# Substitutions in a nanobody designed against a VRR-NUC domain-containing protein

The target is a VRR-NUC domain-containing protein from the Parcubacteria group, and the sequence used may represent a single domain. Its binding site comprises several β-strands and an adjoining loop with aromatic, aliphatic and charged residues. All structures and changes in binding are computed, and none has been checked by experiment.

Target sequence: MEKDYGWSRGEESEEKVCQVLEELKTEGKIKNFGRNLKFYQEDLSGRDVLITTNNDKVIWLQIKSSLNPIEKEKYRRKGIHYLGGVREKTPEEIKKEILGFLATEKQKN

Starting nanobody sequence: QVQLVESGGGLVQPGGSLRLSCAASRSLSDFAAMGWYRQAPGKERESVASHVKGIPPRYADSVKGRFTISRDNAKNTVYLQMNSLKPEDTAVYYCTTLDLSTMFESWGQGTQVTVSS

Modelled complex:
């Protein structure tokens, strides 16, 4: 328990979010998403998941099991959507946040 | 799926230049990312240059200032301009893409670059 280095928590949080993304994809709310982009890992520092929208835009998502307001602002400045506190969120809460990110990107030109 | 065909490799003397081409069977606008990797005999594959949509191009430290990734959208072709070639650049070079819609990663069959006197 005290030897939790964040690896299993991070993997569980990513899986939880990816299950929501699968639902959104099946519902036609996003075109697709990708993770574990091994050959581009150095390019994707701080970008856990790529979401492609139905109008061929790219949304980058950072997933964190706990919430950190300082990290949230850091990623906002980089144009990365921060989804924090995932361990404590329901799938419905996660879905609502992702739909909010999609709405924000849709309003950009 | 997409076909990626690399060309432009060959034998060149140290200090020389080559331009690698990667012709894609579809529009380059279909990809979220494009890149070049290389693998020398007995070594692990390493990223050389890449361009991910929305992120500046990235280069391995060993090739910065010597190699440039570029593209020609009209020809659906990605390039790697390699200048000031060194023997340690000897490798098979592979073009890669990440499909924006499917998230499928594609690789070409590679083109050999040999830098030797």
């Amino acid at each position: 328990m005290e030897k939790d280095y964040g690896w299993s928590r991070g993997e569980e949080s990513e899986e939880k979010v990816c299950q929501v993304l699968e639902e959104l994809k099946t519902e036609g709310k996003i075109k697709n998403f990708g993770r574990n982009l091994k050959f581009y890992q150095e390019d994707l520092s701080g970008r856990d998941v790529l979401i492609t929208t139905n109008n061929d835009k790219v949304i980058w998502l950072q997933i964190k099991s706990s919430l950190n307001p300082i990290e949230k602002e850091k990623y906002r400045r980089k144009g990365i959507h921060y989804l924090g506190g995932v361990r404590e969120k329901t799938p419905e809460e996660i879905k609502k946040e992702i739909l909010g990110f999609l709405a924000t990107e849709k309003q950009k030109n | 799926q997409v076909q990626l065909v690399e060309s432009g490799g060959g034998l060149v003397q140290p200090g020389g230049s080559l331009r690698l081409s990667c012709a894609a069977s579809r529009s380059l606008s279909d990809f979220a990312a494009m890149g070049w990797y290389r693998q020398a005999p007995g070594k692990e594959r390493e990223s050389v240059a890449s361009h991910v949509k929305g992120i500046p191009p990235r280069y391995a430290d060993s090739v910065k200032g010597r190699f440039t990734i570029s593209r020609d959208n009209a020809k659906n072709t990605v390039y790697l301009q390699m200048n000031s070639l060194k023997p340690e650049d000897t490798a098979v070079y592979y073009c890669t893409t990440l499909d924006l819609s499917t998230m499928f990663e594609s690789w070409g069959q590679g083109t050999q670059v040999t830098v030797s006197s």

Numbering is sequential along each chain and follows no antibody scheme. Substitutions are in the binder, and target residues are labelled as such. Each variant is compared with the parent sequence, the best design up to that point.

## S50→T

S50 in CDR2 rests against target Y40 and hydrogen-bonds to target D43. In terms of predicted binding, S50→T is neither a gain nor a loss, and it is not retained. Threonine keeps the ring contact but loses the hydrogen bond, while a few CDR3 contacts also lapse. The bond to target D43 therefore appears dispensable.

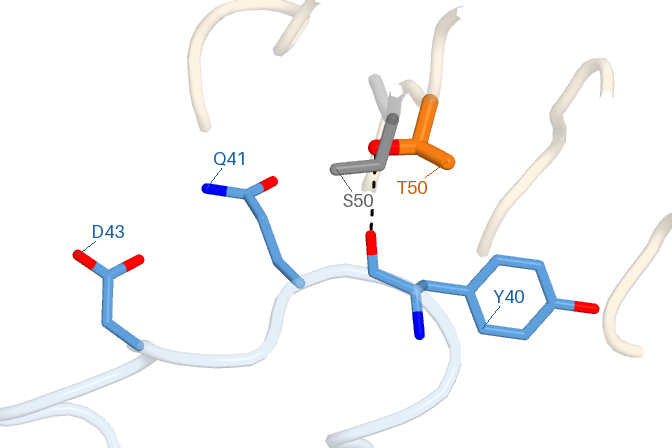
S50→T near target Y40, Q41 and D43, with the old side chain gray, the new one orange and target residues blue. The close-ups each come from a single predicted structure, whose polar contacts are dashed; some don't hold up in repeat predictions, and the text doesn't count them.

## A32→I + V52→Y

A32 in CDR1 grazes target L50, and V52 in CDR2 contacts target Y40, D43 and W60. The variant shows essentially unchanged predicted binding and is set aside. Isoleucine meets target L50 and T52, while tyrosine contacts target L37, F39, L44 and W60 and hydrogen-bonds to the target F39 backbone. Losses at binder S50, S101 and M103 may offset these gains.

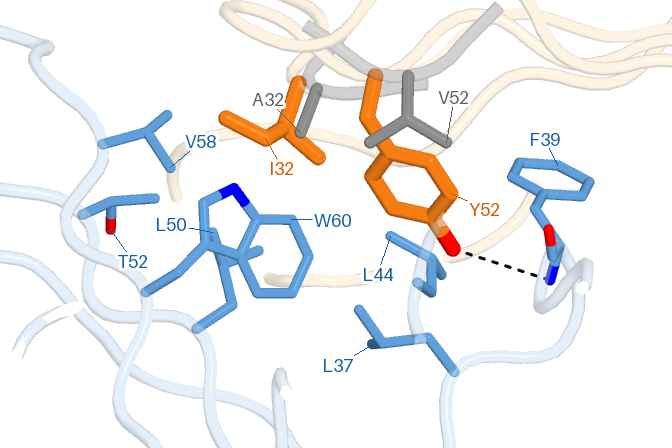
A32→I + V52→Y with target L37, F39, L44, L50, T52, V58 and W60.

## L98→P

L98 in CDR3 lies against target L37 and Y40. The computed effect of L98→P is reduced target engagement, so leucine stays. The variant has no reliably modelled binding position. Proline probably lacks the reach to cover this hydrophobic patch and may also distort the loop.

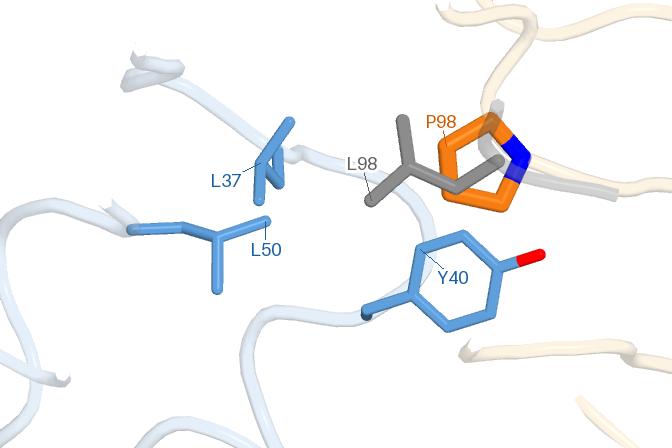
L98→P, laid onto the parent's pose, with target L37, Y40 and L50.

## M34→V + S101→N

M34 in CDR1 only brushes target Y40, while S101 in CDR3 contacts target K31 and forms a backbone hydrogen bond with target N32. The pair is predicted to boost binding, and this variant becomes the parent sequence. Both new residues keep the old contacts. Elsewhere, binder E105 gains target L37 and binder I55 loses target R47. This comparison alone cannot credit either substitution.

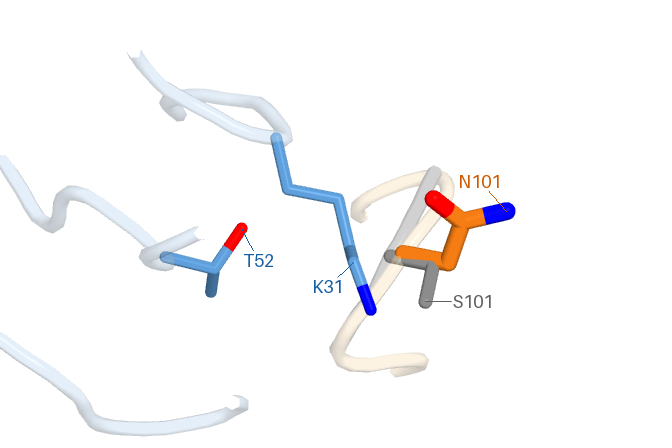
S101→N with target K31 and T52.

## A32→S

A32 sits in light contact with target L50, T52 and V58. Against the target, the A32→S form is predicted to perform far worse than the parent sequence and is discarded. It cannot be placed on the target with confidence. Since the isoleucine-containing variant is tolerated, the likely problem is a hydroxyl group in largely nonpolar surroundings.

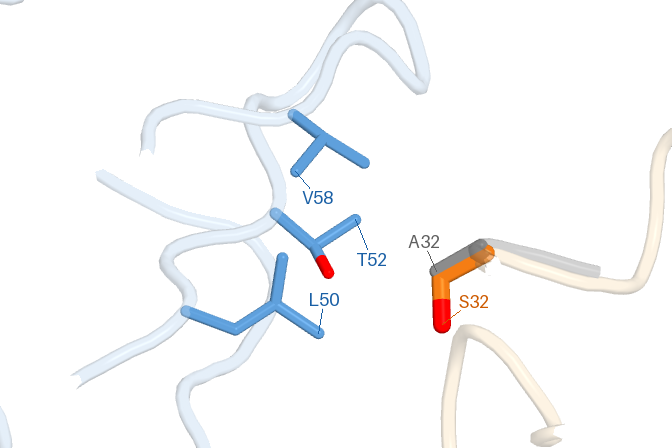
A32→S with target L50, T52 and V58.

## T97→S

T97 in CDR3 makes only marginal contact with target Y40. The T97→S variant looks like a worse binder in the prediction, and threonine is kept. Serine gains a backbone hydrogen bond to target Y40, so the contacts do not explain the decline. The branched threonine may help hold the base of the loop in shape.

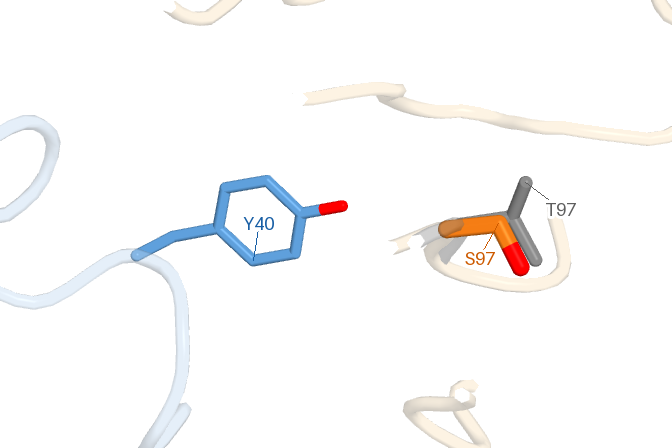
T97→S with target Y40.

## E105→L

E105 in CDR3 lies along target L37, K38 and F39 and hydrogen-bonds to the backbone of the last two. For predicted binding, E105→L is a large step backward and is dropped. No dependable binding arrangement emerges. Leucine offers hydrophobic surface but cannot accept hydrogen bonds, which suggests that the carboxylate anchors this target loop.

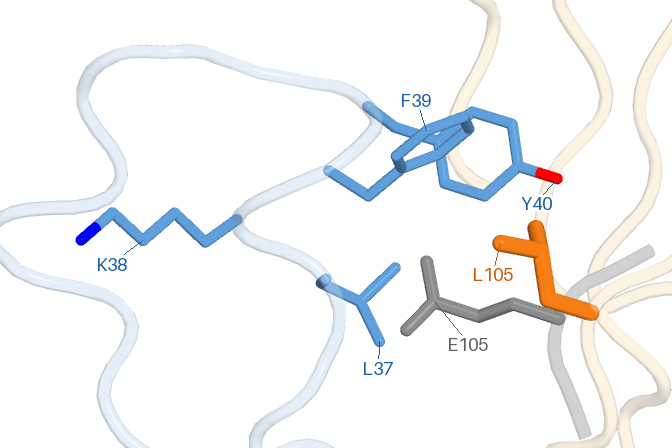
E105→L with target L37, K38, F39 and Y40.

## F104→Q

F104 in CDR3 has no persistent contact with the target. The F104→Q variant shows improved predicted binding and becomes the parent sequence. Glutamine makes no lasting contact either, so the interface does not account for the gain. A polar residue may better suit this position or the conformation of the loop.

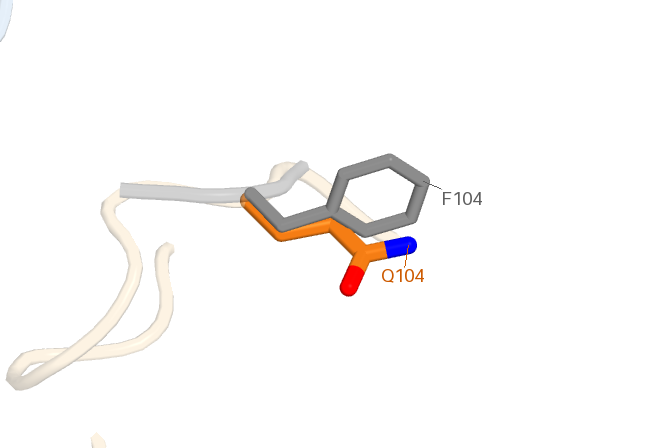
F104→Q, with no target residue close enough to be drawn.

## M103→R

M103 in CDR3 nestles against target N32, F33, G34 and L50. With M103→R, computed target engagement falls sharply, and methionine stays. The binder adopts a different pose, in which arginine hydrogen-bonds to the target R35 backbone and contacts target N36, L37 and F39. The original site probably suits a flexible nonpolar chain and accommodates a charge poorly.

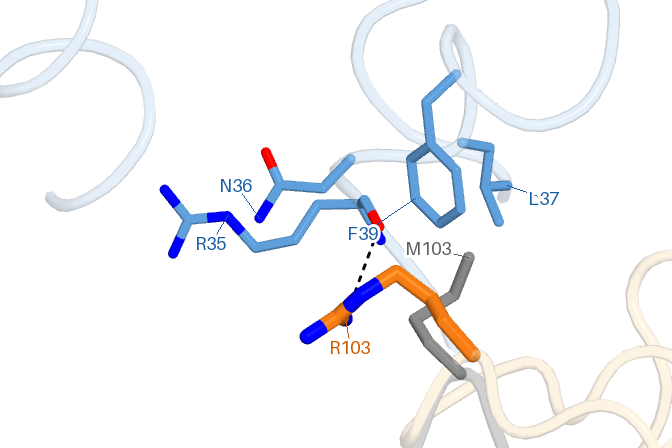
M103→R with target R35, N36, L37 and F39, the parent binder laid onto the new pose.

## T102→Q

T102 in CDR3 forms a backbone hydrogen bond with target N32. T102→Q is predicted to reduce binding greatly and is not adopted. Glutamine retains only a glancing contact with that residue. The longer side chain may disturb the way this stretch of CDR3 lies along the target strand.

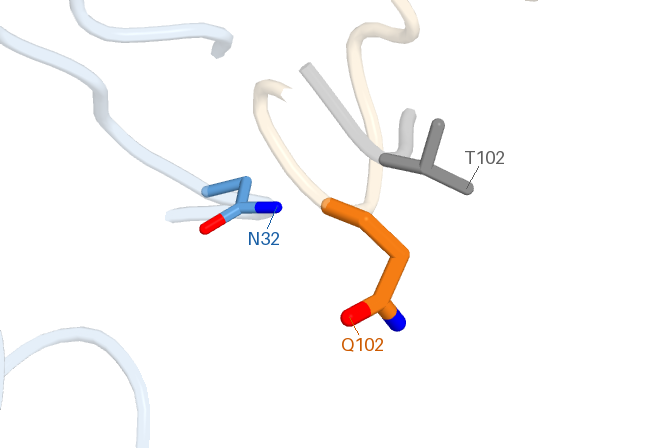
T102→Q with target N32.

## K53→R

K53 in CDR2 hydrogen-bonds to the backbone of target D56 and leans on target V58. The K53→R form is predicted to outperform the parent sequence and replaces it. Arginine makes the same contacts, and binder T102 loses its backbone bond to target N32, so the contacts offer no clear explanation. The guanidinium group may be a better hydrogen-bond donor here while preserving the positive charge.

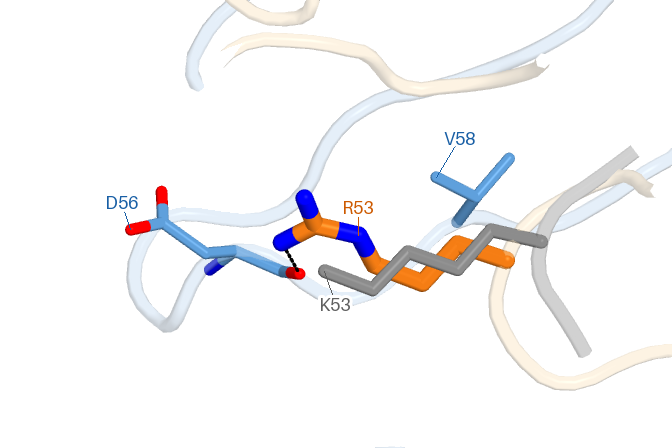
K53→R with target D56 and V58.

## V52→I

In the current parent sequence, V52 contacts target V58 and W60. As modelled, V52→I looks like neither a better nor a worse binder, and valine remains. Isoleucine keeps both contacts and also reaches target L50. This hydrophobic surface seems to have room for larger side chains without rewarding them.

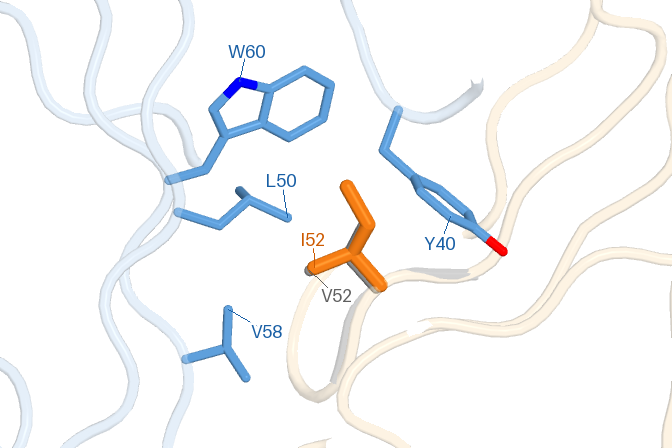
V52→I with target Y40, L50, V58 and W60.

## E105→W

E105 still contacts target L37, K38 and F39, with hydrogen bonds to the loop backbone. In terms of predicted binding, E105→W is a major setback and is rejected. The model finds no convincing placement for the variant. Like leucine, tryptophan lacks the carboxylate, and its aromatic surface apparently cannot compensate.

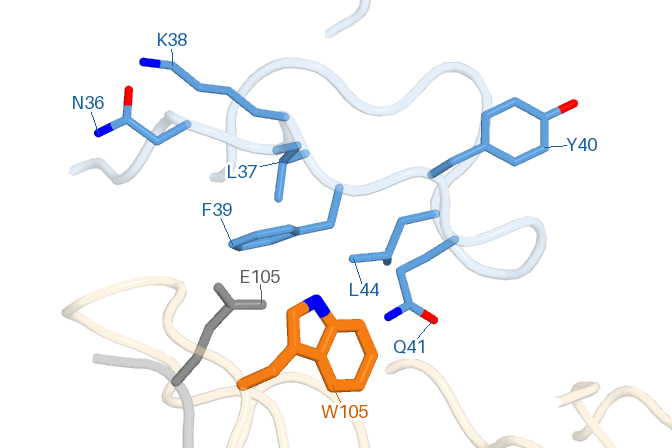
E105→W with target N36, L37, K38, F39, Y40, Q41 and L44.

## T102→S

T102 now only skims target N32. The T102→S variant shows about the same predicted binding and is not carried forward. Serine makes the same faint contact. Together with the glutamine result, this suggests that the position favors a small side chain and does not need threonine's methyl group.

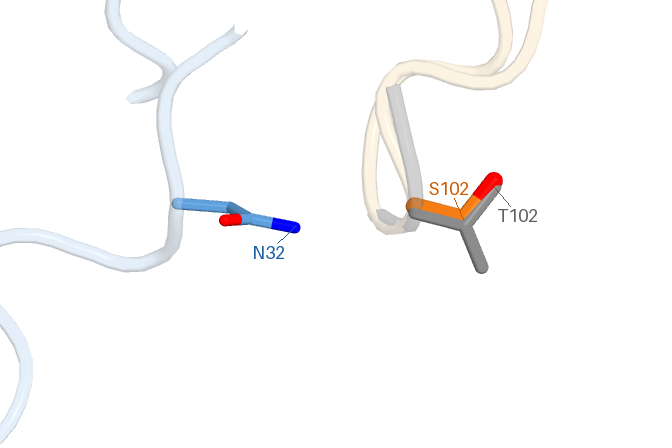
T102→S with target N32.

## R53→Q

R53 hydrogen-bonds to the target D56 backbone and rests on target V58. Predicted engagement is much lower with R53→Q, so arginine is kept. Glutamine bonds to the target V58 backbone instead, and neighboring contacts rearrange, with binder R58 losing its salt bridge to target E42. Since lysine and arginine both serve better, a long, positively charged side chain probably helps position CDR2.

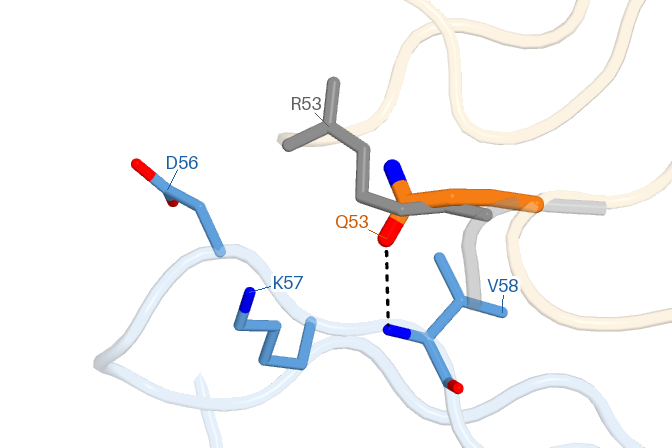
R53→Q with target D56, K57 and V58.

## R58→H

R58 in CDR2 forms a salt bridge with target E42 and contacts target W60, but sits near the like charge of target K78. R58→H is predicted to leave binding about as it is, and the parent sequence stands. Histidine contacts target W60 and K78 and hydrogen-bonds to the latter's backbone. Relief of repulsion and new contacts from binder S47 and I55 may balance the lost salt bridge and a looser hold on target F39.

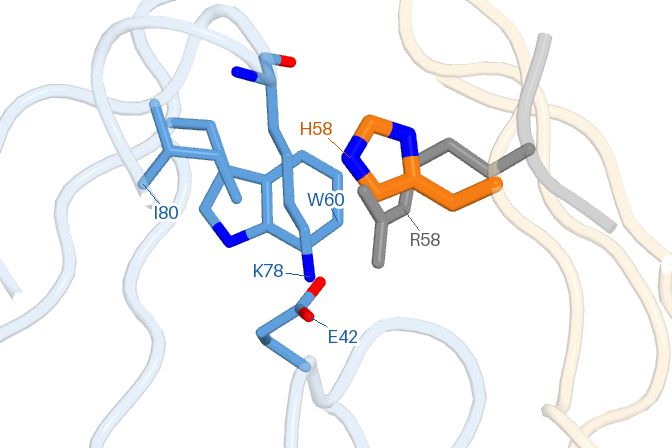
R58→H with target E42, W60, K78 and I80.

## M103→F + E105→L

M103 covers target N32, F33, G34 and L50, while E105 binds the loop at target L37, K38 and F39. The double variant is predicted to perform far worse and is discarded. Phenylalanine contacts target F33, G34, L37 and L50, leucine meets target F39 and Y40 without hydrogen bonds, and CDR2 contacts rearrange. E105→L alone already causes a large predicted loss, so the effect of phenylalanine remains unresolved.

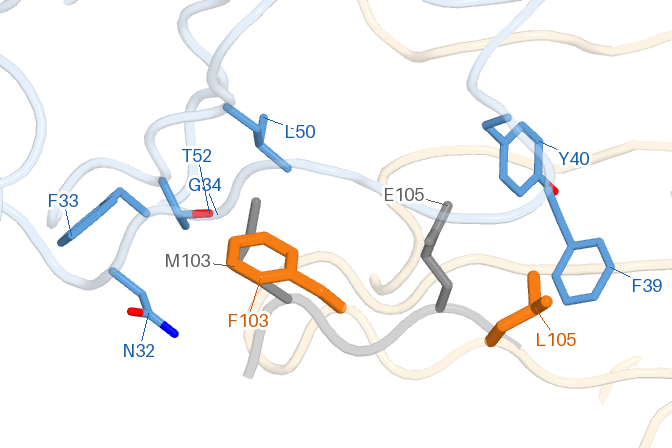
M103→F + E105→L with target N32, F33, G34, F39, Y40, L50 and T52.

## V34→M

V34 lies at the edge of contact with target Y40. The V34→M reversion looks equivalent in predicted binding, and valine is retained. Methionine is equally peripheral. This suggests that S101→N supplies most of the earlier paired gain, although the parent sequence has changed since then.

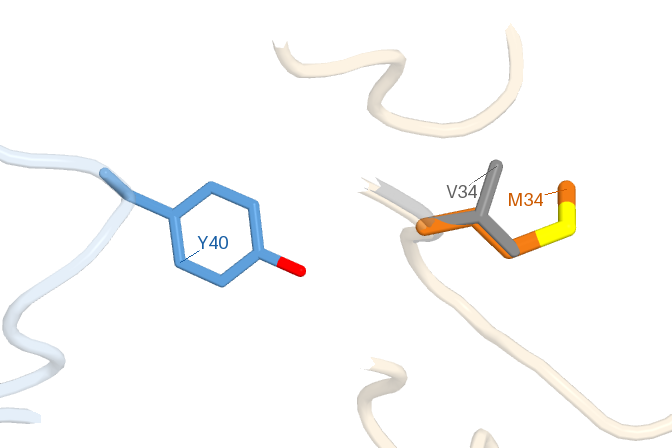
V34→M with target Y40.

## E105→K

E105 holds the target loop through contacts with L37, K38 and F39 and bonds to its backbone. For predicted binding, E105→K is a large step down and is not kept. The pose shifts, lysine contacts only target Y40, and binder S50 and V52 move toward target Q41. Lysine cannot replace the carboxylate as an acceptor, and repulsion from target K38 may add to the cost.

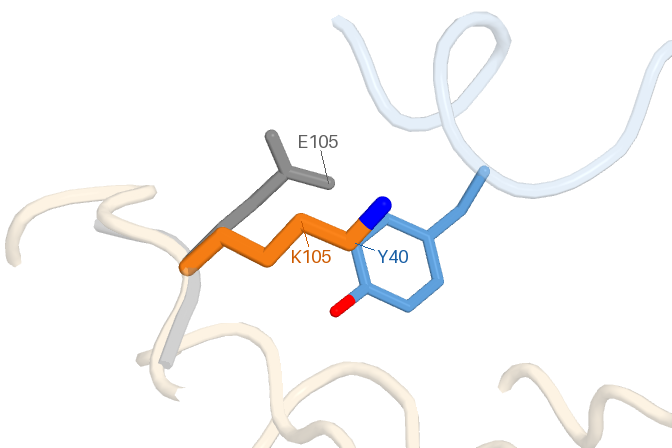
E105→K with target Y40, the parent binder laid onto the new pose.

## The resulting design

The best design carries M34→V + K53→R + S101→N + F104→Q. Its predicted binding is far better than that of the starting nanobody, although the modelled interface is only moderately certain.

Final nanobody sequence: QVQLVESGGGLVQPGGSLRLSCAASRSLSDFAAVGWYRQAPGKERESVASHVRGIPPRYADSVKGRFTISRDNAKNTVYLQMNSLKPEDTAVYYCTTLDLNTMQESWGQGTQVTVSS

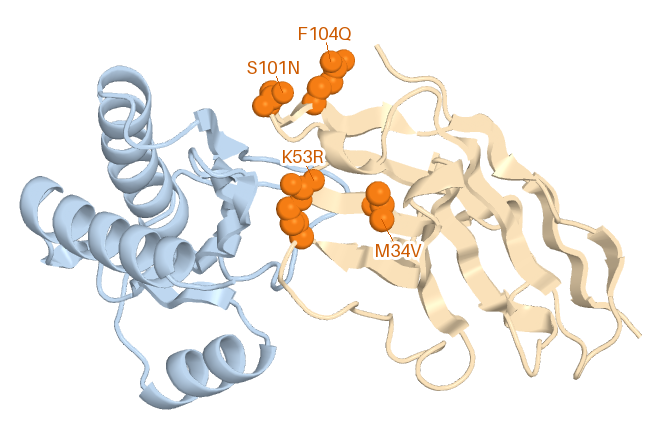
The final complex, with the target pale blue, the binder pale orange and side chains that differ from the start as orange spheres.

## What the predictions favor for this target

At the target loop, the predictions favor glutamate at binder position 105, where it can hydrogen-bond to the backbone of target K38 and F39. Binder Y37, R45, T96 and W107 surround target F39, while binder A33, S50, T96 and L98 meet target Y40. Of these, only positions 50 and 98 are varied: the first tolerates threonine, and the second prefers leucine to proline.

Along the target strands, the predictions favor methionine over arginine at binder position 103, a small residue at 102 and a nonpolar one at 32. Asparagine appears useful at 101, where it hydrogen-bonds to target K31 in the final model, and binder L100 adds a backbone bond to target T52. In CDR2, position 53 prefers a positive charge, especially arginine, whereas 52 accepts valine or isoleucine and 58 accepts arginine or histidine. Threonine at 97 and glutamine at 104 are also favored despite little or no target contact.

The substitutions to avoid are hydrophobic or positive replacements for E105, arginine at 103, glutamine at 53 or 102, serine at 32 or 97, and proline at 98. Added contacts alone do not reliably improve predicted binding.